The site on this class I SAM-dependent methyltransferase posed a problem of mixed chemistry. Its helices and loops set positively charged lysines and an arginine beside small nonpolar patches and glycines, so a binder had to accommodate charge, hydrocarbon and bare backbone within a small area.

Target sequence: MENYYYSKNPNVEHDEKYWNFELLGHEFTFVTDNGVFSKNTVDYGSRVLLNALATTDLSGAILDVGCGYGPIGLALAKKAPAVTVDMVDVNELALELAQKNAAQNDIENVNIFASSIYENVTKTDYQLIVTNPPIRAGKAVVHEILEAAKEHLAVGGKLVAVLQKKQGAPSAKKKMEAVFGNCEVILKDKGYFILQSVKES

Starting design, a 74-residue minibinder: MSERLRELRRQYRRLVRKALSGKVPFDEELEDEFAELMWDAMLLANDVEDERDKRELKRMVAILDYVYEERKAQ

Predicted starting complex, target first:
Amino acid sequence: MENYYYSKNPNVEHDEKYWNFELLGHEFTFVTDNGVFSKNTVDYGSRVLLNALATTDLSGAILDVGCGYGPIGLALAKKAPAVTVDMVDVNELALELAQKNAAQNDIENVNIFASSIYENVTKTDYQLIVTNPPIRAGKAVVHEILEAAKEHLAVGGKLVAVLQKKQGAPSAKKKMEAVFGNCEVILKDKGYFILQSVKES
Amino acid sequence: MSERLRELRRQYRRLVRKALSGKVPFDEELEDEFAELMWDAMLLANDVEDERDKRELKRMVAILDYVYEERKAQ
Repeated sequence: MENYYYSKNPNVEHDEKYWNFELLGHEFTFVTDNGVFSKNTVDYGSRVLLNALATTDLSGAILDVGCGYGPIGLALAKKAPAVTVDMVDVNELALELAQKNAAQNDIENVNIFASSIYENVTKTDYQLIVTNPPIRAGKAVVHEILEAAKEHLAVGGKLVAVLQKKQGAPSAKKKMEAVFGNCEVILKDKGYFILQSVKES
Repeated sequence: MSERLRELRRQYRRLVRKALSGKVPFDEELEDEFAELMWDAMLLANDVEDERDKRELKRMVAILDYVYEERKAQ
């Protein structure tokens, strides 16, 4: 029974929406909530990030930091069933939606769990870390996501981030260059930059 | 917070004056300074509670974006 009066938090309106979207050649059915996420489309930055990885050979373990309702992590997991994709966020509603989205798209090669950035991430040999970081959370949060990623990557592993030119890409690039000794803009699209660093040692 | 706003005002005036002077190329370094200040102003606009300060910060973002796009087009 769905009744607004019986919601666990009556001060927050919940209105789940189901919609379809194609990512990396696969059709997804997503569920989202009007009170938390954009409805009926995948964020353009996330789409540009996935497009930058469309021909990348995926192997081993992948981490999606700030996974939201799961568009990036689930798309990578669906594309490469042999990899494992860990997906983390601090927002409990986001994690619930990501779990529902994994289930309804028959995606099993994921682990979805709560973590403030890397607080609960114990693995140190990811081959790929991806992030569409929460630019509205501020520079300190965004730069922590980028800086602390190196400790969780295998040698040869990559950090790939999407940021806008006018919303953090320049300083993110400088931070990644400082931490990794390298950073490349591997794709630009409508002001979105895809930044990549490789852990060389 | 009010120290962040005072510093941001100083940087805003400096950058806009520099870009409009016609004496300096709008190179990648200056572009990046504009971009970072726009981000700083947007973040501060979300943090301040005073509606006059919020309007001032949004106005700064709009002007920075206008100057940025005009100088890029040259």

Every structure and outcome below reflects a computed view of the interface, and none was measured at the bench.

At the start, the binder's second helix supplied most of the contacts. Its Asp32 formed a salt bridge with target Lys165, its Glu36 and Asp40 paired with target Lys139, and its Met38, Trp39, Met42 and Leu43 lay against the neighbouring surface. From the third helix, binder Asp65, Tyr68 and Glu69 gathered around target Lys166. Each step mutated the parent, meaning the best binder up to that point.

What Asn46Phe did, basically, was leave predicted binding as it was. On the second helix, the asparagine had only grazed target Arg136, whereas the phenylalanine rested against it. That added contact brought no clear benefit, and the starting design remained the parent.

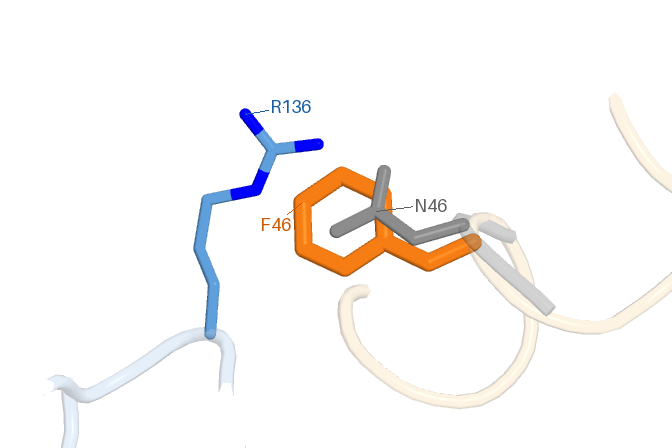
Binder Asn46Phe beside target Arg136, with the old side chain in gray, the new one in orange and the target in blue. Only one of the repeated predictions is pictured each time, with dashes for its possible hydrogen bonds; a bond that most other predictions lack is treated as absent in the text.

In the Glu36Asn variant, the modelled interaction with the target was greatly weakened. The glutamate had bridged to target Lys139 and hydrogen-bonded to both the backbone and side chain of target Ser171. The variant could not be placed reliably, probably because a shorter, neutral amide could supply neither the reach nor the charge. The mutation was dropped.

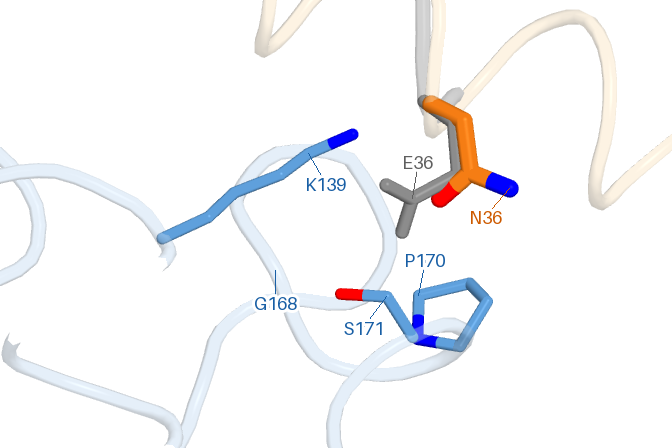
Binder Glu36Asn with target Lys139, Pro170 and Ser171.

Introducing Asp65Tyr into the binder sharply decreased its predicted affinity. The third-helix aspartate had formed a salt bridge with target Lys166, and with tyrosine no dependable binding arrangement emerged. Lost charge, added bulk or both could have been responsible. The parent kept Asp65.

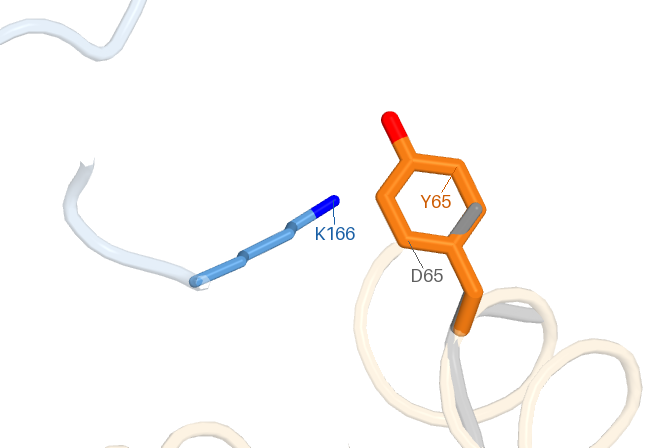
Binder Asp65Tyr near target Lys166, with the variant laid onto the parent's pose.

The binder bearing Leu43Phe was predicted to engage the target less tightly than the parent did. Leucine had touched target Arg136 and Gly138; the ring instead met Ala137 and Gly138, while binder Ala35 gained contact with target Lys166. The larger, flat side chain may have fitted this backbone-rich surface less well, and leucine stayed.

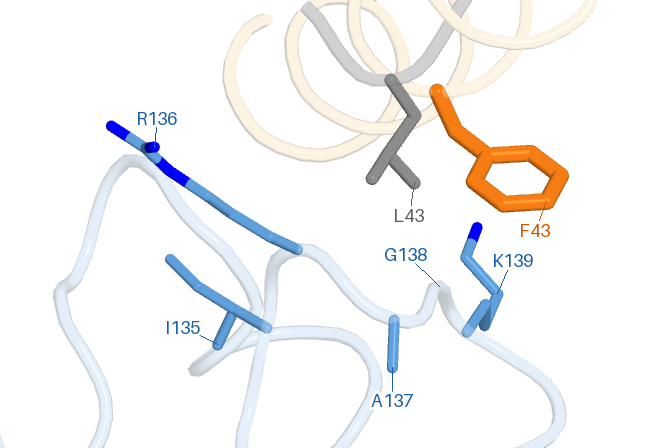
Binder Leu43Phe with the target stretch from Ile135 to Lys139.

After Glu31Gln, the binder was expected to hold on about as tightly as the parent. Both side chains at this second-helix position merely brushed target Lys165, so removing the charge apparently cost little in this design. The mutation was not kept.

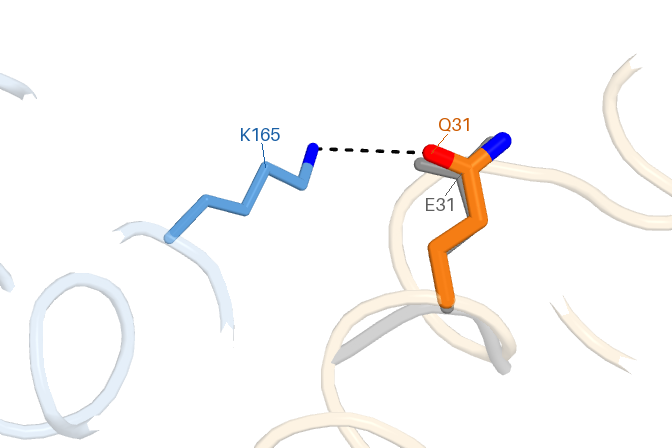
Binder Glu31Gln next to target Lys165.

What Met42Gln did was boost predicted binding. Methionine had simply leaned on target Gln167, whereas glutamine, similar in length but tipped with an amide, hydrogen-bonded to it. Elsewhere, binder Glu31 gained a salt bridge with target Lys165, binder Ala35 settled against the same lysine, and binder Glu36 added close contact with target Lys139. A polar side chain seemed to suit this polar loop, and the variant became the parent.

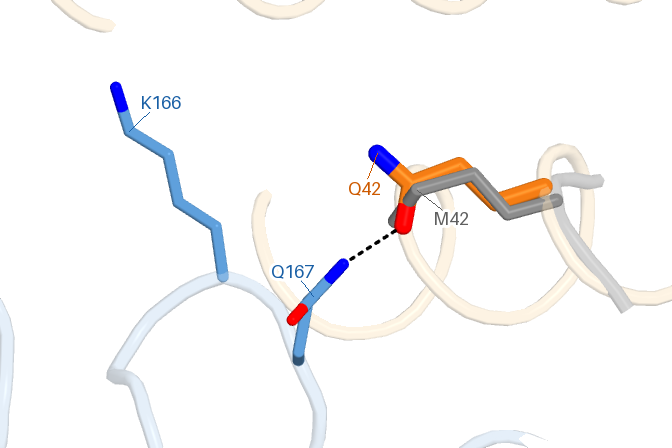
Binder Met42Gln with target Lys166 and Gln167.

In the Trp39Tyr variant, the computed interaction was strengthened. Like tryptophan, tyrosine hydrogen-bonded to the backbone of target Ile135 and nestled among target Ile135, Lys139, Gln167 and Gly168, although it no longer reached Val142. The smaller ring may have sat more comfortably, but the contacts alone did not explain the gain. The parent now carried Met42Gln + Trp39Tyr.

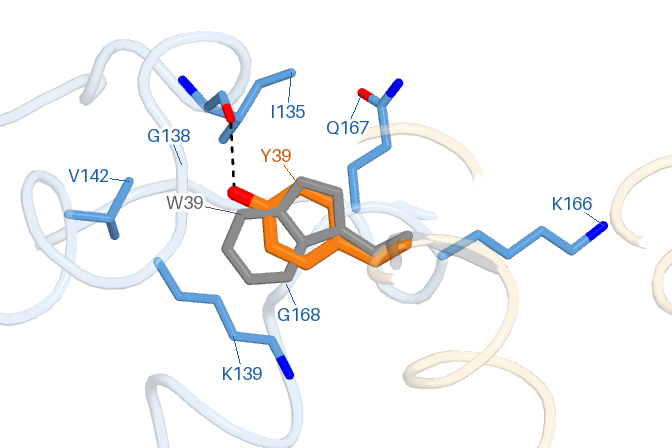
Binder Trp39Tyr among target Ile135, Lys139, Val142, Gln167 and Gly168.

Introducing Tyr39Arg decreased the predicted affinity by a wide margin. Where tyrosine had made its ring contacts and its hydrogen bond to target Ile135, arginine left the complex without a trustworthy structure. A flexible cation was presumably a poor substitute for an aromatic ring, especially beside target Lys139. Tyrosine was retained.

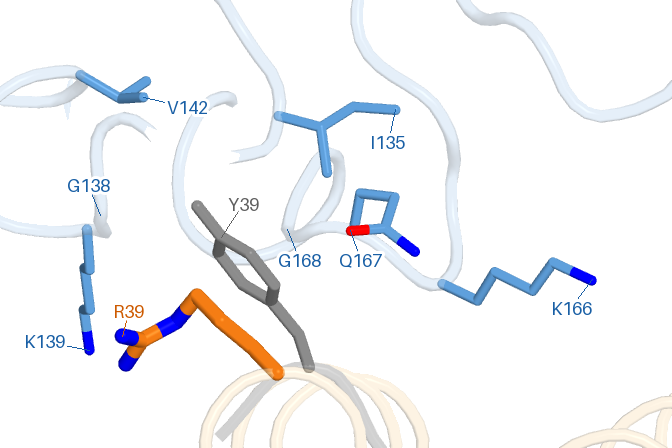
Binder Tyr39Arg among target Ile135, Lys139, Gln167 and Gly168.

The binder bearing Lys58Glu engaged the target, as modelled, about as tightly as the parent did. Neither residue at this third-helix position made a lasting contact with the target, which probably explained why even a charge reversal went unnoticed. The parent was unchanged.

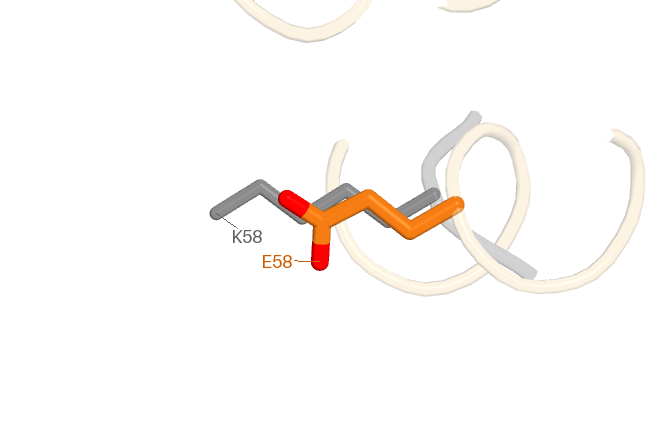
Binder Lys58Glu, with no target residue near enough to draw.

After Ala35Phe, the binder was predicted to hold on far more loosely than the parent. The second-helix alanine had sat against target Lys165, and the ring touched both Lys165 and Lys166. However, target Lys166 lost its salt bridge with binder Asp65 and its contact with binder Met38, and binder Tyr39 no longer rested on target Ile135. The extra bulk appeared to wedge established partners apart, and it was rejected.

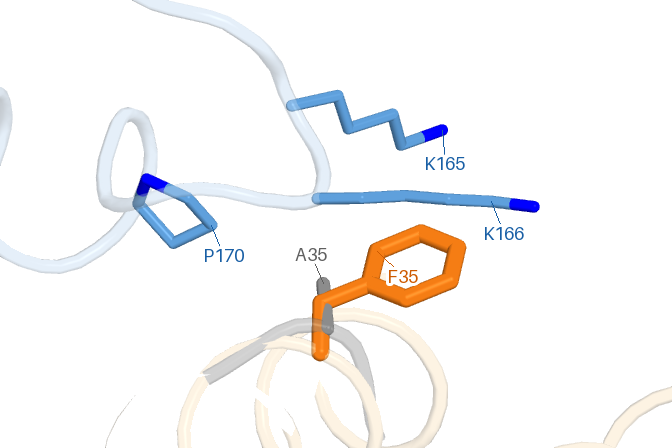
Binder Ala35Phe with target Lys165, Lys166 and Pro170.

The effect of Asp32Leu was to reduce predicted binding severely. Leucine preserved the aspartate's contact with target Pro170 but could not form its salt bridge with target Lys165, and binder Ala35 also lost that lysine. This suggested that the carboxylate helped hold the lysine in place. Asp32 stayed.

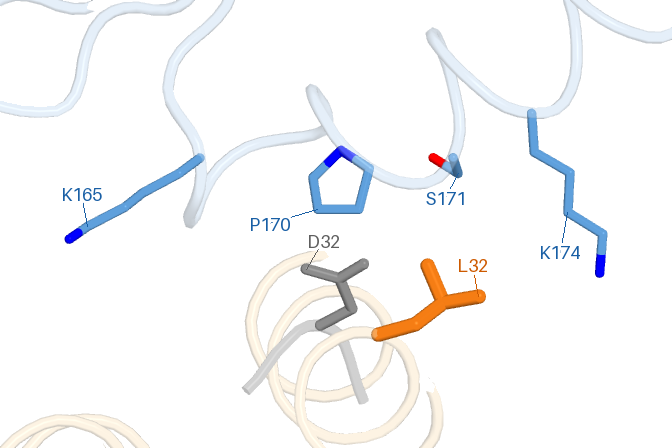
Binder Asp32Leu with target Lys165, Pro170, Ser171 and Lys174.

In the Asn46Phe variant, made this time on the Met42Gln + Trp39Tyr parent, the predicted interaction was strengthened. Asparagine had no persistent partner here, while the ring lay against target Ile135 as well as Arg136. Binder Gln42 gained contact with target Ile135 and a hydrogen bond to the backbone of target Lys166, although binder Tyr39 lost its hydrogen bond to the Ile135 backbone. The intervening mutations may have let a previously neutral ring reach the nonpolar isoleucine. This variant became the parent.

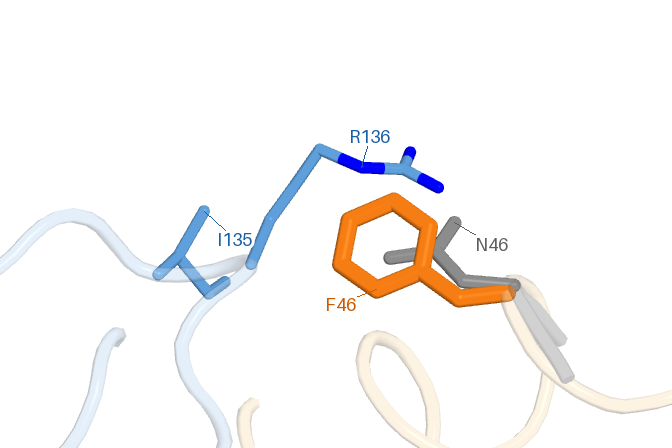
Binder Asn46Phe with target Ile135 and Arg136.

Introducing Gln42Thr left the computed affinity essentially unchanged. The shorter threonine gave up the hydrogen bonds to target Lys166 and Gln167 and only skimmed target Ile135. The contacts did not account for this tolerance, which cautioned against treating those bonds as essential. The parent kept glutamine.

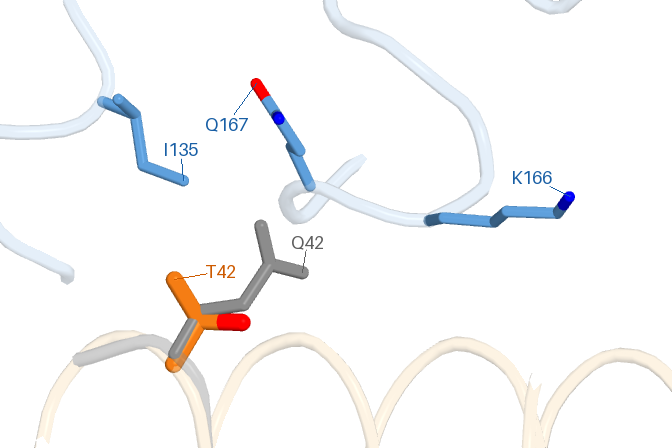
Binder Gln42Thr with target Ile135, Lys166 and Gln167.

The binder bearing Asp32Ala was expected to engage the target much less tightly than the parent did. Alanine lost the salt bridge with target Lys165 and scarcely reached target Pro170 and Lys174. Neighbouring contacts shifted too: binder Ala35 moved from target Lys165 to Pro170, and binder Glu36 lost its hydrogen bond to the backbone of target Ser171. With both a small and a large nonpolar replacement faring badly, the missing carboxylate was the likeliest cause. The variant was discarded.

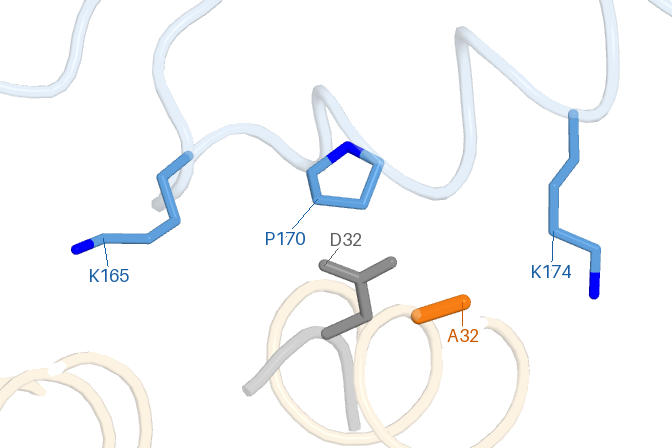
Binder Asp32Ala with target Lys165, Pro170 and Lys174.

After Ala35Arg, the binder's modelled hold was far looser than the parent's. The whole binder adopted a different pose, and position 35 left target Lys165 to lie against target Lys39 and Thr41, near the like charge of target Arg47. A long cation probably could not be accommodated beside the lysines of the original site. Alanine was retained.

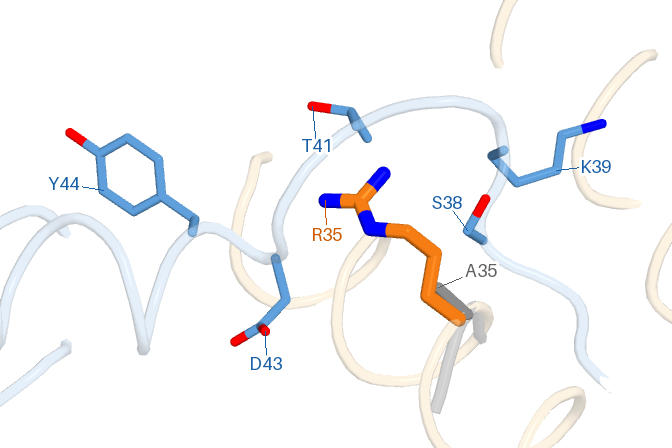
Binder Ala35Arg near target Ser38, Lys39, Thr41, Asp43 and Tyr44, with the old binder laid onto the new pose.

What Asp65Glu did was reduce predicted binding. Both acids formed a salt bridge with target Lys166, so the contacts offered no explanation. The extra methylene might have made the pairing less well aligned or costlier to hold still. The parent kept aspartate.

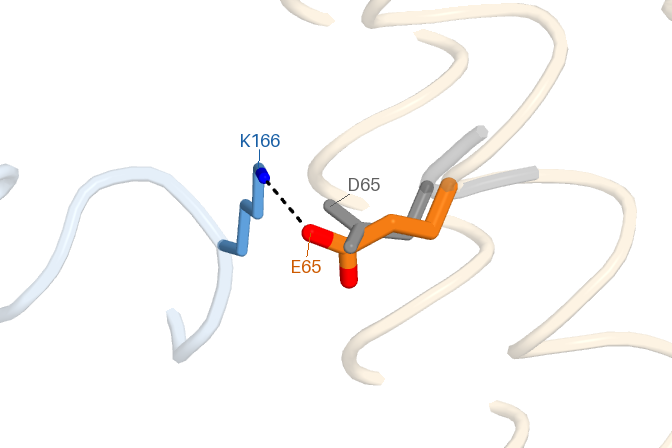
Binder Asp65Glu beside target Lys166.

In the Gln42Leu variant, the computed interaction was weakened. Leucine lay against target Gln167 without either of glutamine's hydrogen bonds, and binder Tyr39 traded its close contact with target Ile135 for a backbone hydrogen bond. Since methionine and leucine both trailed glutamine while threonine matched it, polarity seemed to matter more here than any particular bond. Leucine was not adopted.

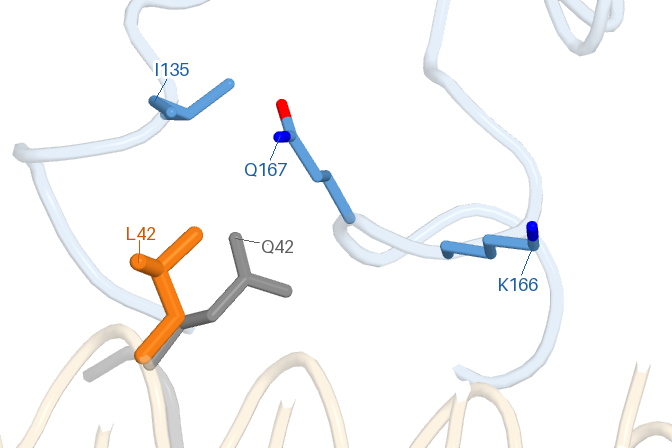
Binder Gln42Leu with target Ile135, Lys166 and Gln167.

Introducing Tyr39Phe decreased the predicted affinity. The ring still touched target Ile135, Lys139, Gln167 and Gly168, but binder Gln42 and Phe46 both lost contact with Ile135, and Gln42 lost its hydrogen bond to the backbone of target Lys166. The hydroxyl may have helped position this part of the helix, even though it showed no hydrogen bond to the target in the parent. Tyrosine stayed.

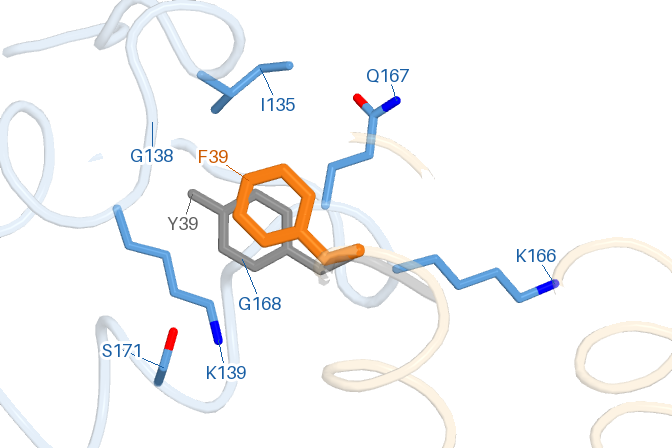
Binder Tyr39Phe among target Ile135, Lys139, Lys166, Gln167 and Gly168.

The best design overall was Trp39Tyr + Met42Gln + Asn46Phe. Its interface was modelled with confidence, and it was predicted to bind far better than the starting design.

Final sequence: MSERLRELRRQYRRLVRKALSGKVPFDEELEDEFAELMYDAQLLAFDVEDERDKRELKRMVAILDYVYEERKAQ

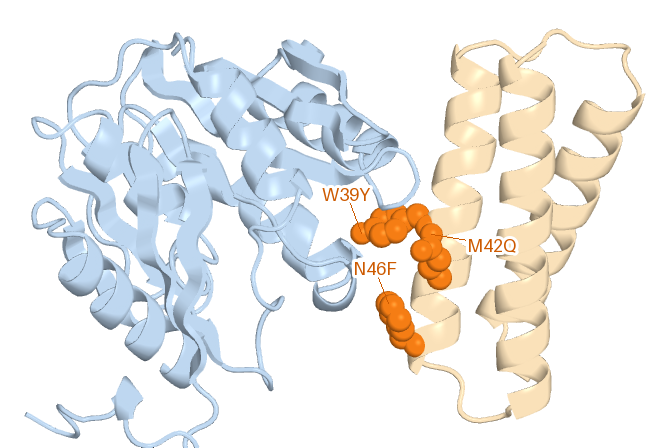
The whole final complex, with the target in pale blue, the binder in pale orange and the side chains that differ from the start as orange spheres.

Taken together, the predictions favored a binder that met the target's lysines with acids: Asp32 at target Lys165, Glu36 at target Lys139 and Ser171, and Asp65 at target Lys166. Every neutral replacement tried at these positions was very costly, and at position 65 even glutamate fell short. Binder Glu31, Asp40 and Glu69 also formed salt bridges in the final model, though the latter two were never varied and Glu31 was tested only before its bridge appeared.

Alongside the acids, the predictions favored tyrosine at binder position 39 over tryptophan, phenylalanine or arginine, and a neutral polar residue, glutamine or threonine, at 42. Phenylalanine at 46, against target Ile135 and Arg136, helped once Tyr39 and Gln42 were present. They favored keeping a small alanine at binder position 35 beside target Lys165. They disfavored arginine at 35 or 39, phenylalanine at 35 or 43, and a nonpolar side chain at 42.